# Fitting a helical minibinder to a CoA-binding domain

A surface that mixes hydrophobic side chains, charges and exposed backbone poses a chemical problem. A binder must cover the nonpolar parts while offering partners to the polar groups it takes out of water. Here that surface belongs to a CoA-binding domain-containing protein, and the binder is a helical miniprotein of 94 residues.

Target sequence, possibly one domain of the full protein: MDEKLIKKFLDKGNIFAVVGASKDPNKYGYQVYKDLREAGYEVYPVNPNAEEILSDKCYSGLEDLPAKPGVVNVVVPPKVTEEIVKTCRRLGITRVWMQPGSESETAVKFCEDNGIDVVHGVCVMVERRSRM

Starting binder: DEEEWEMNQHLQYNLNWFRYLGFSEEELKKFAELYKKLENNEDFKKLVKEFFKAGDYEKALEKAIDILEKNRPEGVSDEFIEMLKKALEKYKSR

Folding the sequences together gives this model.
């Protein structure tokens, strides 16, 4: 775990996108999105299957966001993460946080090979709250 | 499988908290072992589906422990429940 990298990702000036955000409170993606929103981050929910999450506009893809996020947090199955990081490269997004269970060796290697800083194996909610 | 993916998310979320709370790597491995024995138990899967709804880790642990003590699913050990209680106690004192 790279403490310096995690602190850089958690900087309050970063805009977050949560890919796999959900409106279902039983889902991990709901809690991730809600946690960042309630912590005061500027955060955009991304889920092609929802129009609105917690009364915020939900976007179909990273391409549709009104601003380029400084950090993309992915809470989706690993095969979906593999496609998301390709989109991150195309859009010039340089920081990706893969939630536990969302990472794959392929996706991590892709990030490393393409100059995308990656945090994986730890939960953004846990790391944020442990530093308070 | 969607259920399998959701079960893994729940497991890893708890392991991440456990590590922060000072559980040893041996304890983390033991929790994962006990957890994996439950991954196909329907009552346990229902508990997991409701876990994140609480929105707060303390409340989620309290609810999970209460359910497990009152309606213990087949295969849930005393050790598993005690590890959850240990985590709750450590969380409250952080």
């Amino acid at each position: 775990m790279d403490e310096k990298l995690i602190k850089k990702f958690l900087d309050k000036g970063n805009i977050f996108a949560v890919v796999g955000a959900s409106k279902d409170p039983n889902k991990y993606g709901y809690q991730v999105y809600k946690d960042l929103r309630e912590a005061g981050y500027e955060v955009y929910p991304v889920n092609p299957n929802a129009e609105e999450i917690l009364s915020d506009k939900c976007y179909s893809g990273l391409e549709d966001l009104p601003a380029k996020p400084g950090v993309v947090n992915v809470v989706v199955p690993p095969k979906v993460t593999e496609e998301i990081v390709k989109t991150c490269r195309r859009l010039g997004i340089t920081r990706v946080w893969m939630q536990p269970g969302s990472e794959s060796e392929t996706a991590v290697k892709f990030c490393e090979d393409n100059g995308i800083d990656v945090v994986h194996g730890v939960c953004v909610m846990v790391e944020r709250r442990s530093r308070m | 499988d969607e259920e399998e993916w959701e079960m893994n998310q729940h497991l890893q979320y708890n392991l991440n908290w456990f590590r922060y709370l000072g559980f040893s790597e041996e304890e983390l491995k033991k929790f994962a072992e006990l957890y994996k024995k439950l991954e196909n138990n329907e009552d346990f899967k229902k508990l997991v589906k409701e876990f994140f709804k609480a929105g707060d880790y303390e409340k989620a642990l309290e609810k999970a422990i209460d359910i497990l003590e009152k309606n213990r699913p087949e295969g849930v050990s005393d050790e598993f429940i005690e590890m959850l209680k240990k985590a709750l106690e450590k969380y409250k004192s952080r």

All structures and binding outcomes described here come from computation, with none measured by experiment.

At the start, the binder's first helix supplies most of the interface. Its Glu2 and Glu6 pair with target Lys27, its Trp5 rests against target Val75, Val76 and Pro77, and its Tyr13, Asn16 and Trp17 gather around target Val126. From the third helix, binder Phe52 and Lys53 reach the region of target Pro25 to Gln31. Each round makes one or more replacements in the working design, meaning the best binder so far, and is compared with it.

## Round 1

E6Y ranks worse than the starting design. Binder Glu6 forms a salt bridge with target Lys27, whereas tyrosine lies against target Asn26 and Lys27 and hydrogen bonds to the Asn26 backbone. These new contacts apparently do not repay the loss of a carboxylate beside a positive charge, and Glu6 stays.

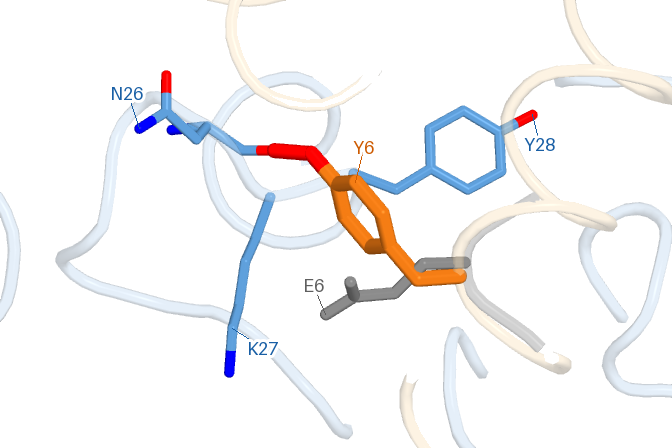
E6Y near target Asn26, Lys27 and Tyr28, with the old side chain gray, the new one orange and target residues blue. Throughout, dashed lines are the polar contacts of just the one model drawn; only those that persist from model to model count as bonds in the text.

## Round 2

N16Q ranks better. Glutamine keeps the hydrogen bonds that asparagine makes to target Glu127 and the Cys123 backbone, along with contact to Val122 and Val126. Its extra methylene probably explains why it also fits against Cys123.

The rest of the helix adjusts. Binder Glu6 trades its salt bridge for close contact with target Lys27 and a hydrogen bond to the Tyr28 backbone, and binder Gln9 gains a bond to the target Pro100 backbone. Binder Trp5 and Tyr13 lose touch with target Pro77 and Tyr28, respectively. Gln16 enters the working design.

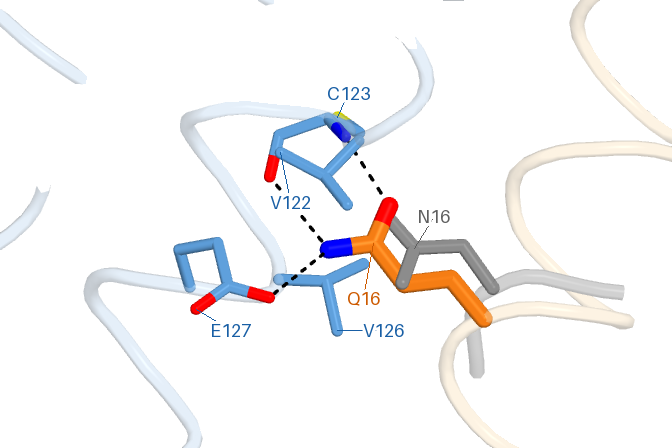
N16Q beside target Val122, Cys123, Val126 and Glu127.

## Round 3

E6W is computed to be strongly unfavorable. The variant cannot be placed reliably on the target, so there are no new contacts to interpret. A bulky indole may be a poor substitute for the glutamate that fits against target Lys27 and bonds to the Tyr28 backbone.

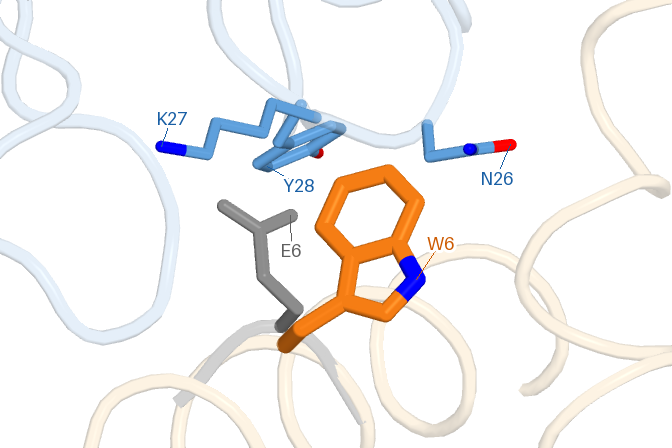
E6W with target Asn26, Lys27 and Tyr28.

## Round 4

E6W + Y13F + K49R + F52L gives a much poorer predicted binder. Binder Trp6 bonds to the target Asn26 backbone but gives up glutamate's contacts, and binder Arg49 only grazes Asn26, where lysine rests against it. Binder Phe13 keeps tyrosine's hydrophobic partners and adds target Tyr28, while binder Leu52 still reaches target Tyr28 and Gln31. E6W is the natural suspect, being damaging alone, though the other replacements may contribute.

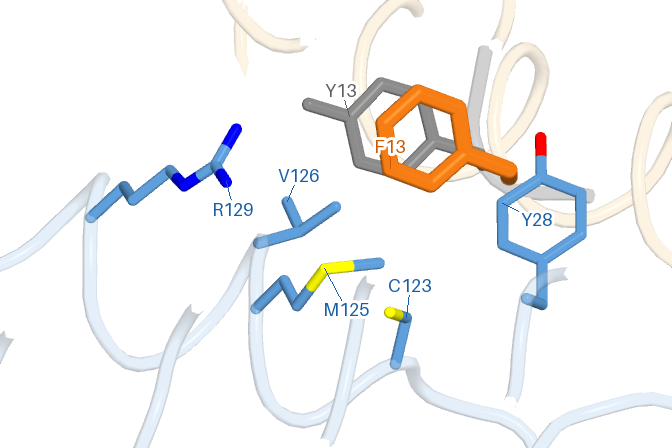
Y13F among target Tyr28, Cys123, Met125, Val126 and Arg129.

## Round 5

E6D + Y13R + Y20T + G55N ranks far worse, and no dependable binding arrangement emerges. In the working design, binder Tyr13 covers target Cys123, Met125 and Val126, a largely nonpolar patch that seems ill suited to arginine. The shorter side chains at binder positions 6 and 20 may also fall short of their partners, but these effects cannot be separated.

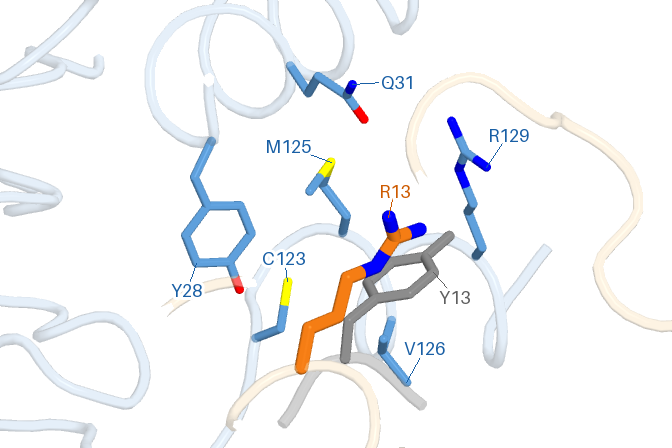
Y13R with target Tyr28, Gln31, Cys123, Met125, Val126 and Arg129.

## Round 6

E2D leaves the ranking about the same. Binder Glu2 makes a salt bridge with target Lys27, while the shorter aspartate finds no lasting partner. This ion pair at the start of the helix seems to contribute little, perhaps because water competes for both charges. The working design retains Glu2.

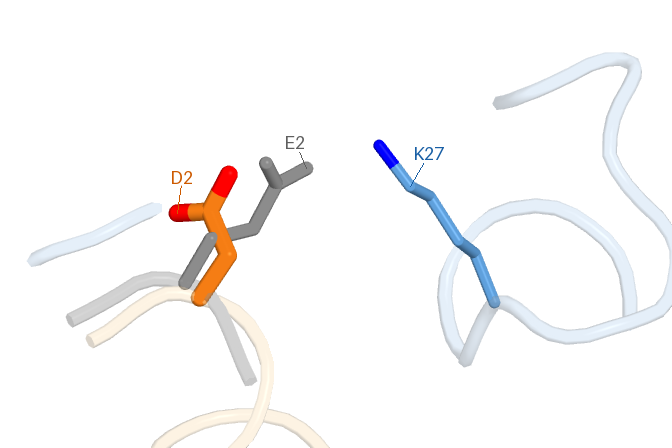
E2D near target Lys27.

## Round 7

W5L + Y13I + Y20L + G55V is computed to be unfavorable. Binder Leu5 only brushes target Gly101, losing tryptophan's backbone hydrogen bond there and its contact with target Val75 and Val76. Binder Ile13 meets target Tyr28 in place of the Met125 patch, and binder Leu20 loses tyrosine's bond to the target Ser130 backbone. Binder Val55 preserves the backbone bond to target Arg129. Together, the smaller aliphatic groups seem unable to cover what the aromatic rings do.

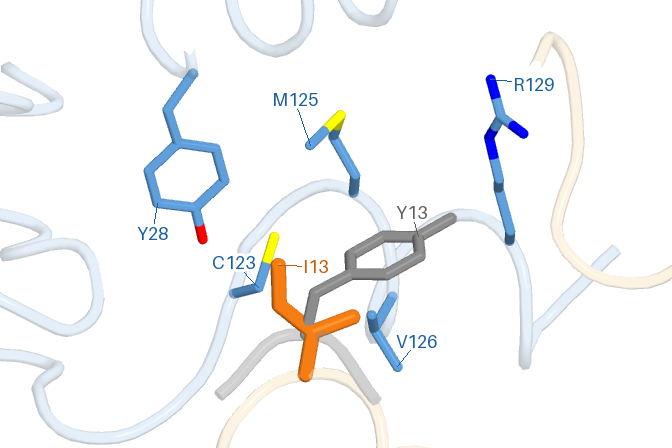
Y13I alongside target Tyr28, Cys123, Met125, Val126 and Arg129.

## Round 8

With W5F + Y13F + Q16D + F52P, the design ranks worse. Both new phenylalanines find hydrophobic partners, but binder Phe5 lacks the indole NH and makes no hydrogen bond to target Gly101. Binder Asp16 loses the bond to target Glu127, whose negative charge it may repel. Binder Pro52 gives up target Tyr28 and Gln31 and could distort the third helix. Any of these might account for the decline.

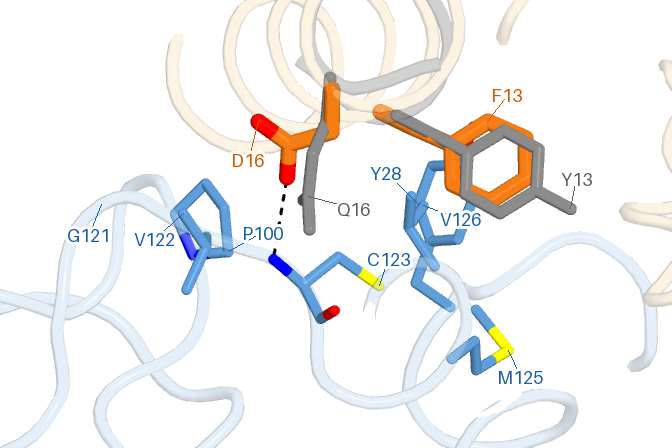
Q16D + Y13F with target Tyr28, Pro100, Gly121, Val122, Cys123, Met125 and Val126.

## Round 9

Y13W makes a much poorer predicted binder. Tryptophan touches target Tyr28 but abandons Cys123, Met125 and Val126. Farther along the helix, binder Trp17 loses its contact with target Ser130 and binder Tyr20 loses its hydrogen bond there. Aromatic character alone is evidently not enough, and the larger ring may keep this end of the helix from settling.

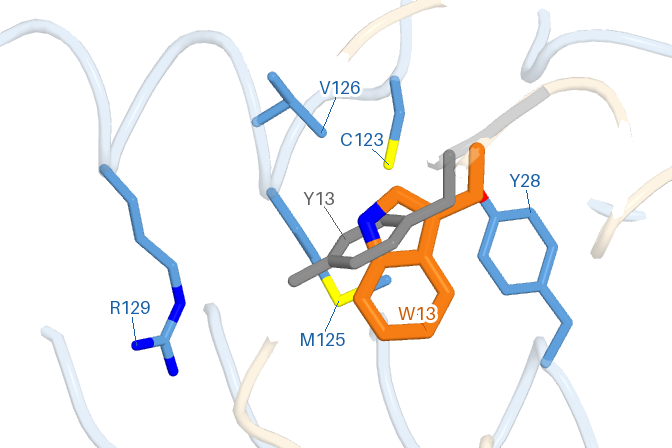
Y13W amid target Tyr28, Cys123, Met125, Val126 and Arg129.

## Round 10

Q12M ranks worse. Both side chains lie against target Pro100, so the local contacts do not explain the result. Elsewhere, binder Glu6 reverts to its salt bridge and loses the bond to the target Tyr28 backbone, and binder Gln9 loses its bond to target Pro100. A small shift of the helix could be responsible.

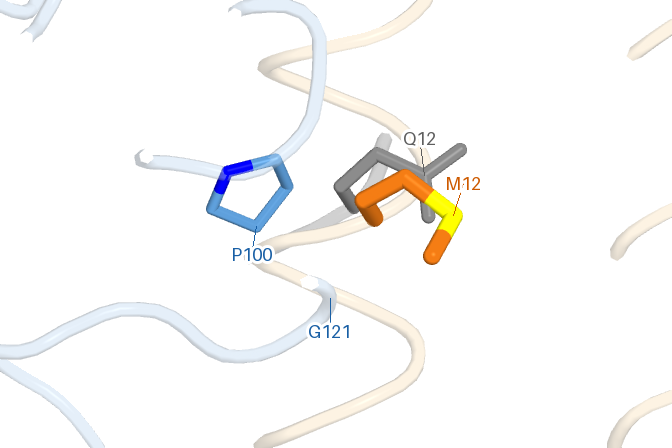
Q12M next to target Pro100 and Gly121.

## Round 11

Y13E + Q16V + K49R + G55A is computed to be highly unfavorable, and its position on the target is uncertain. In the working arrangement, binder Glu13 would bring a charge to a nonpolar patch, and binder Val16 would have no amide to offer target Cys123 and Glu127. Both are plausible costs, though neither is tested alone.

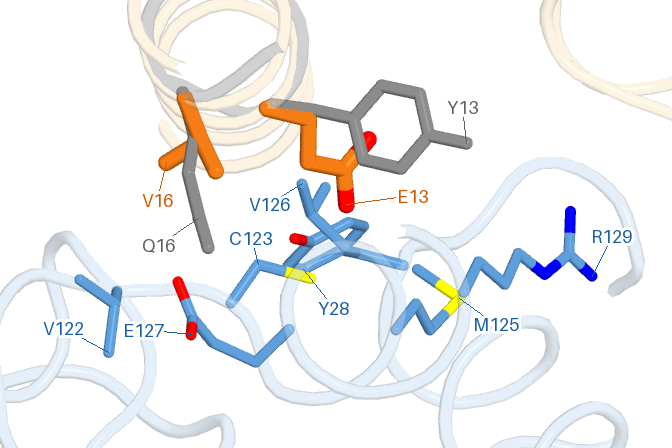
Y13E + Q16V, laid onto the working design's pose, with target Tyr28, Val122, Cys123, Met125, Val126, Glu127 and Arg129.

## Round 12

E2K + E6R + F52L + G55M ranks far worse, with no trustworthy model of the complex. Reversing the charges at binder positions 2 and 6 would confront target Lys27 with positive groups. Repulsion is a reasonable guess, although the replacements at binder positions 52 and 55 may share the blame.

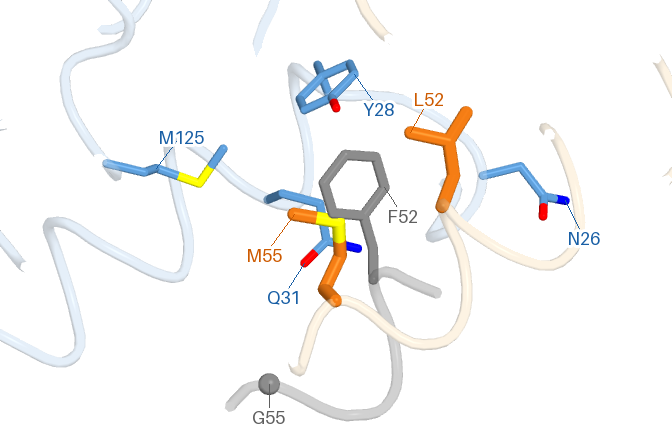
F52L + G55M with target Asn26, Tyr28, Gln31 and Met125.

## Round 13

W5I yields a far poorer predicted binder. Binder Trp5 covers target Val75 and Val76 and hydrogen bonds to the Gly101 backbone, while isoleucine merely skims target Pro77, Pro78 and Gly101. Binder Glu6 also loses its backbone bond to target Tyr28. This single replacement suggests that the site favors a broad ring with a hydrogen bond donor over hydrophobicity alone.

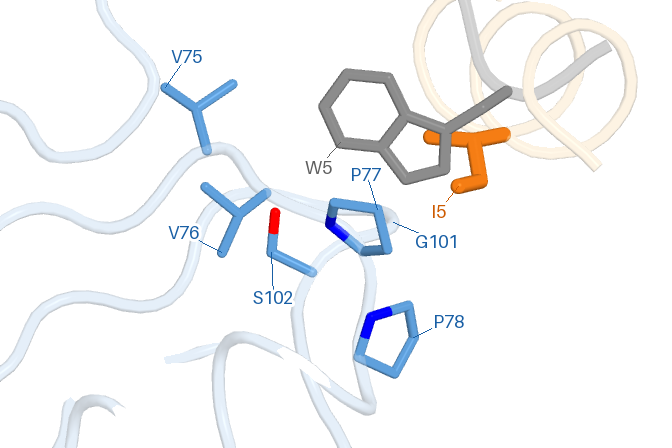
W5I among target Val75, Val76, Pro77, Pro78, Gly101 and Ser102.

## Round 14

Y13M + Y20S + K49T + G55W ranks far worse. Binder Met13 reaches target Tyr28, Pro100 and Cys123 but leaves Met125 and Val126. Binder Thr49 still meets target Asn26, whereas binder Ser20 and Trp55 no longer hold target Ser130 and Arg129, respectively. Binder Trp17 also slips off Arg129. The combined loss of coverage along this target helix is a likely cause.

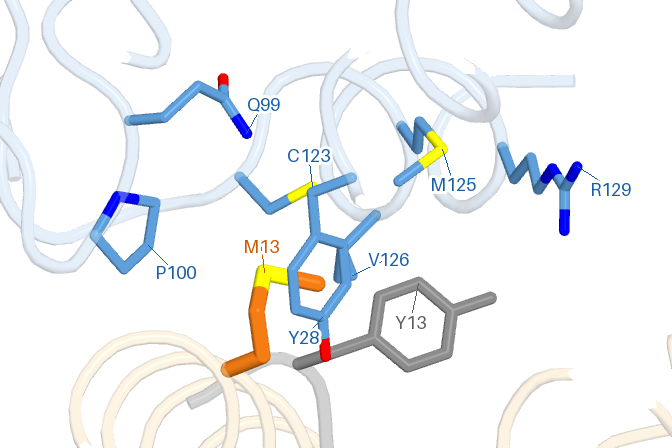
Y13M with target Tyr28, Gln99, Pro100, Cys123, Met125, Val126 and Arg129.

## Round 15

Q9M is computed to be favorable. Binder Gln9 touches target Tyr28 and hydrogen bonds to the Pro100 backbone. Methionine gives up that bond and nestles against target Tyr28, Pro100 and Gly101, while binder Tyr13 loses contact with target Cys123.

A flexible nonpolar chain plausibly suits the space between a tyrosine ring and a proline, and it costs less to remove from water than an amide does. The same exchange is unfavorable at binder position 12, so the surroundings appear decisive. Met9 joins Gln16 in the working design.

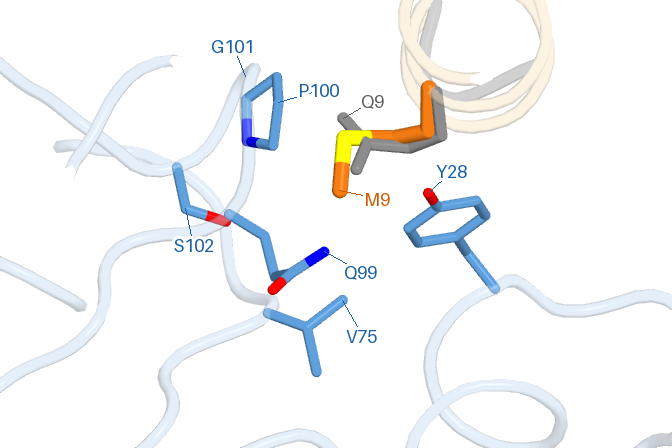
Q9M amid target Tyr28, Val75, Gln99, Pro100, Gly101 and Ser102.

## Round 16

H10Y + Q12F + N40K + F52M produces a better predicted binder. Binder His10 hardly reaches the target, but Tyr10 hydrogen bonds to the target Asn26 backbone and leans on Tyr28. Binder Phe12 extends glutamine's contact with target Pro100 to Gly101, where the absence of a side chain can let a flat ring approach closely.

Binder Met52 keeps target Tyr28 but loses Gln31, binder Lys53 gains packing against target Asn26, and binder loop position 40 has no lasting target contact before or after. The new rings offer an appealing explanation, yet no replacement is isolated. All four pass into the working design.

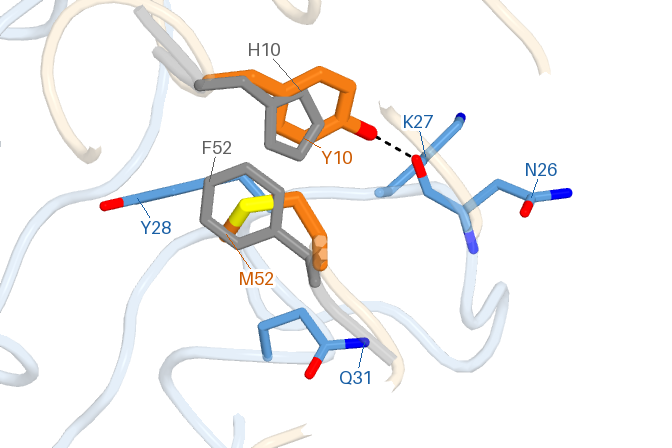
F52M + H10Y beside target Asn26, Lys27, Tyr28 and Gln31.

## Round 17

E6V ranks far worse. Valine makes only glancing contact with target Asn26, where binder Glu6 lies along target Lys27 and bonds to the Tyr28 backbone. A short, branched hydrocarbon has neither the reach nor the carboxylate of glutamate, and the results at this position suggest that both matter.

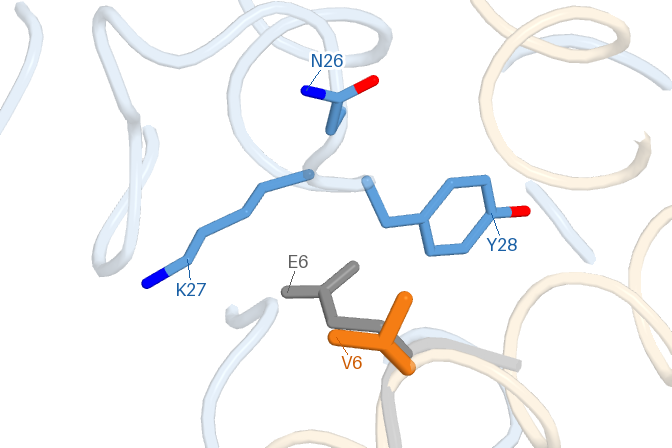
E6V near target Asn26, Lys27 and Tyr28.

## Round 18

W5Y is computed to be unfavorable. Tyrosine touches target Val76 and hydrogen bonds to its backbone and to Ser102. Binder Trp5, however, spans target Val75, Val76, Pro77 and Gly101 while bonding to the Gly101 backbone. The new polar contacts apparently cannot make up for the indole's broader fit.

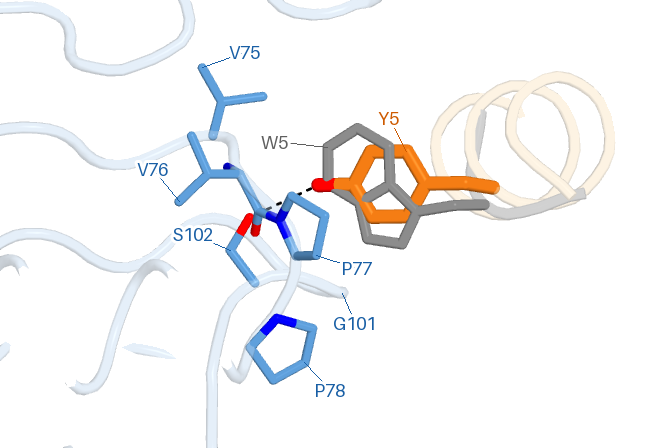
W5Y with target Val75, Val76, Pro77, Pro78, Gly101 and Ser102.

## Round 19

Q16N ranks about level with the working design. Asparagine keeps the hydrogen bonds to target Glu127 and the Cys123 backbone, losing only the packing against Cys123. Glutamine's advantage in round 2 thus seems to depend on the rest of the interface, which has since changed. Gln16 stays.

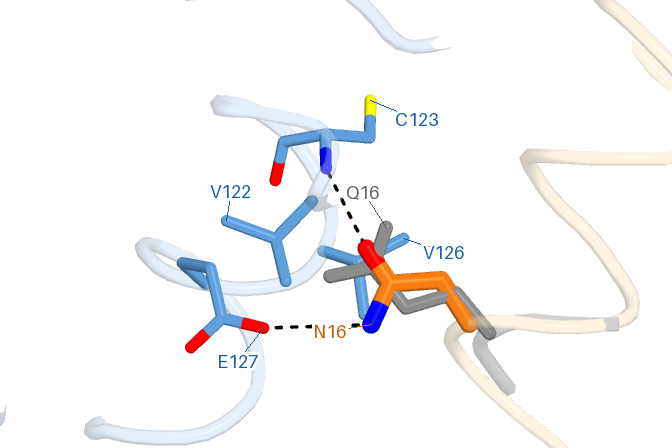
Q16N beside target Val122, Cys123, Val126 and Glu127.

## The final design

The best design overall comes from round 16 and carries Q9M + H10Y + Q12F + N16Q + N40K + F52M. It ranks far better than the start, and its interface is predicted with confidence.

Final binder: DEEEWEMNMYLFYNLQWFRYLGFSEEELKKFAELYKKLEKNEDFKKLVKEFMKAGDYEKALEKAIDILEKNRPEGVSDEFIEMLKKALEKYKSR

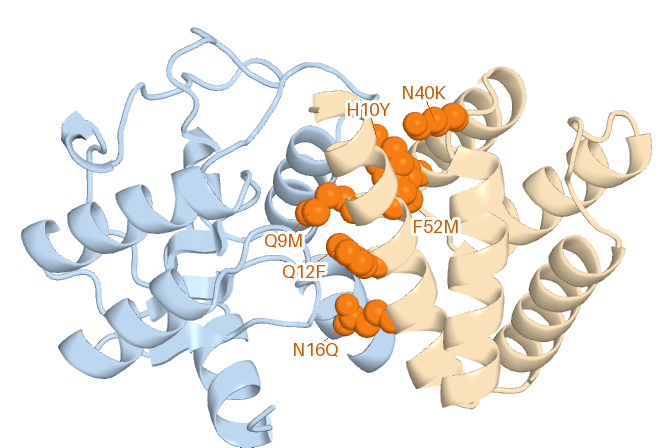
The final complex, with the target pale blue, the binder pale orange and side chains that differ from the start as orange spheres.

## What this target wants from a binder

The predictions favor a first helix anchored by binder Trp5, Glu6 and Tyr13. Position 5 prefers an indole that covers target Val75 to Pro77 and bonds to Gly101. Position 6 prefers glutamate beside target Lys27 and the Tyr28 backbone. Position 13 is well served by tyrosine over target Met125 and Val126, and phenylalanine, which reaches the same patch, is never tested alone.

Around these anchors, the predictions favor methionine at binder position 9 and an amide at 16 facing target Cys123 and Glu127. Binder Tyr10, Phe12 and Met52 are favored as part of a group that also includes Lys40. Binder Trp17, Tyr20 and the Gly55 backbone meet the target helix around Arg129 and Ser130, while binder Lys49 and Lys53 meet target Asn26, although their individual contributions are unknown. The salt bridge from binder Glu2 appears dispensable.

The predictions argue against shrinking binder Trp5, putting aromatic or nonpolar residues at position 6, and enlarging Tyr13 to tryptophan. Less directly, the combined replacements discourage charge at position 13, small side chains at 20, proline at 52 and positive groups facing target Lys27. Added hydrophobicity looks most useful where it extends contact over target Tyr28, Pro100 and Gly101 while leaving the anchors in place.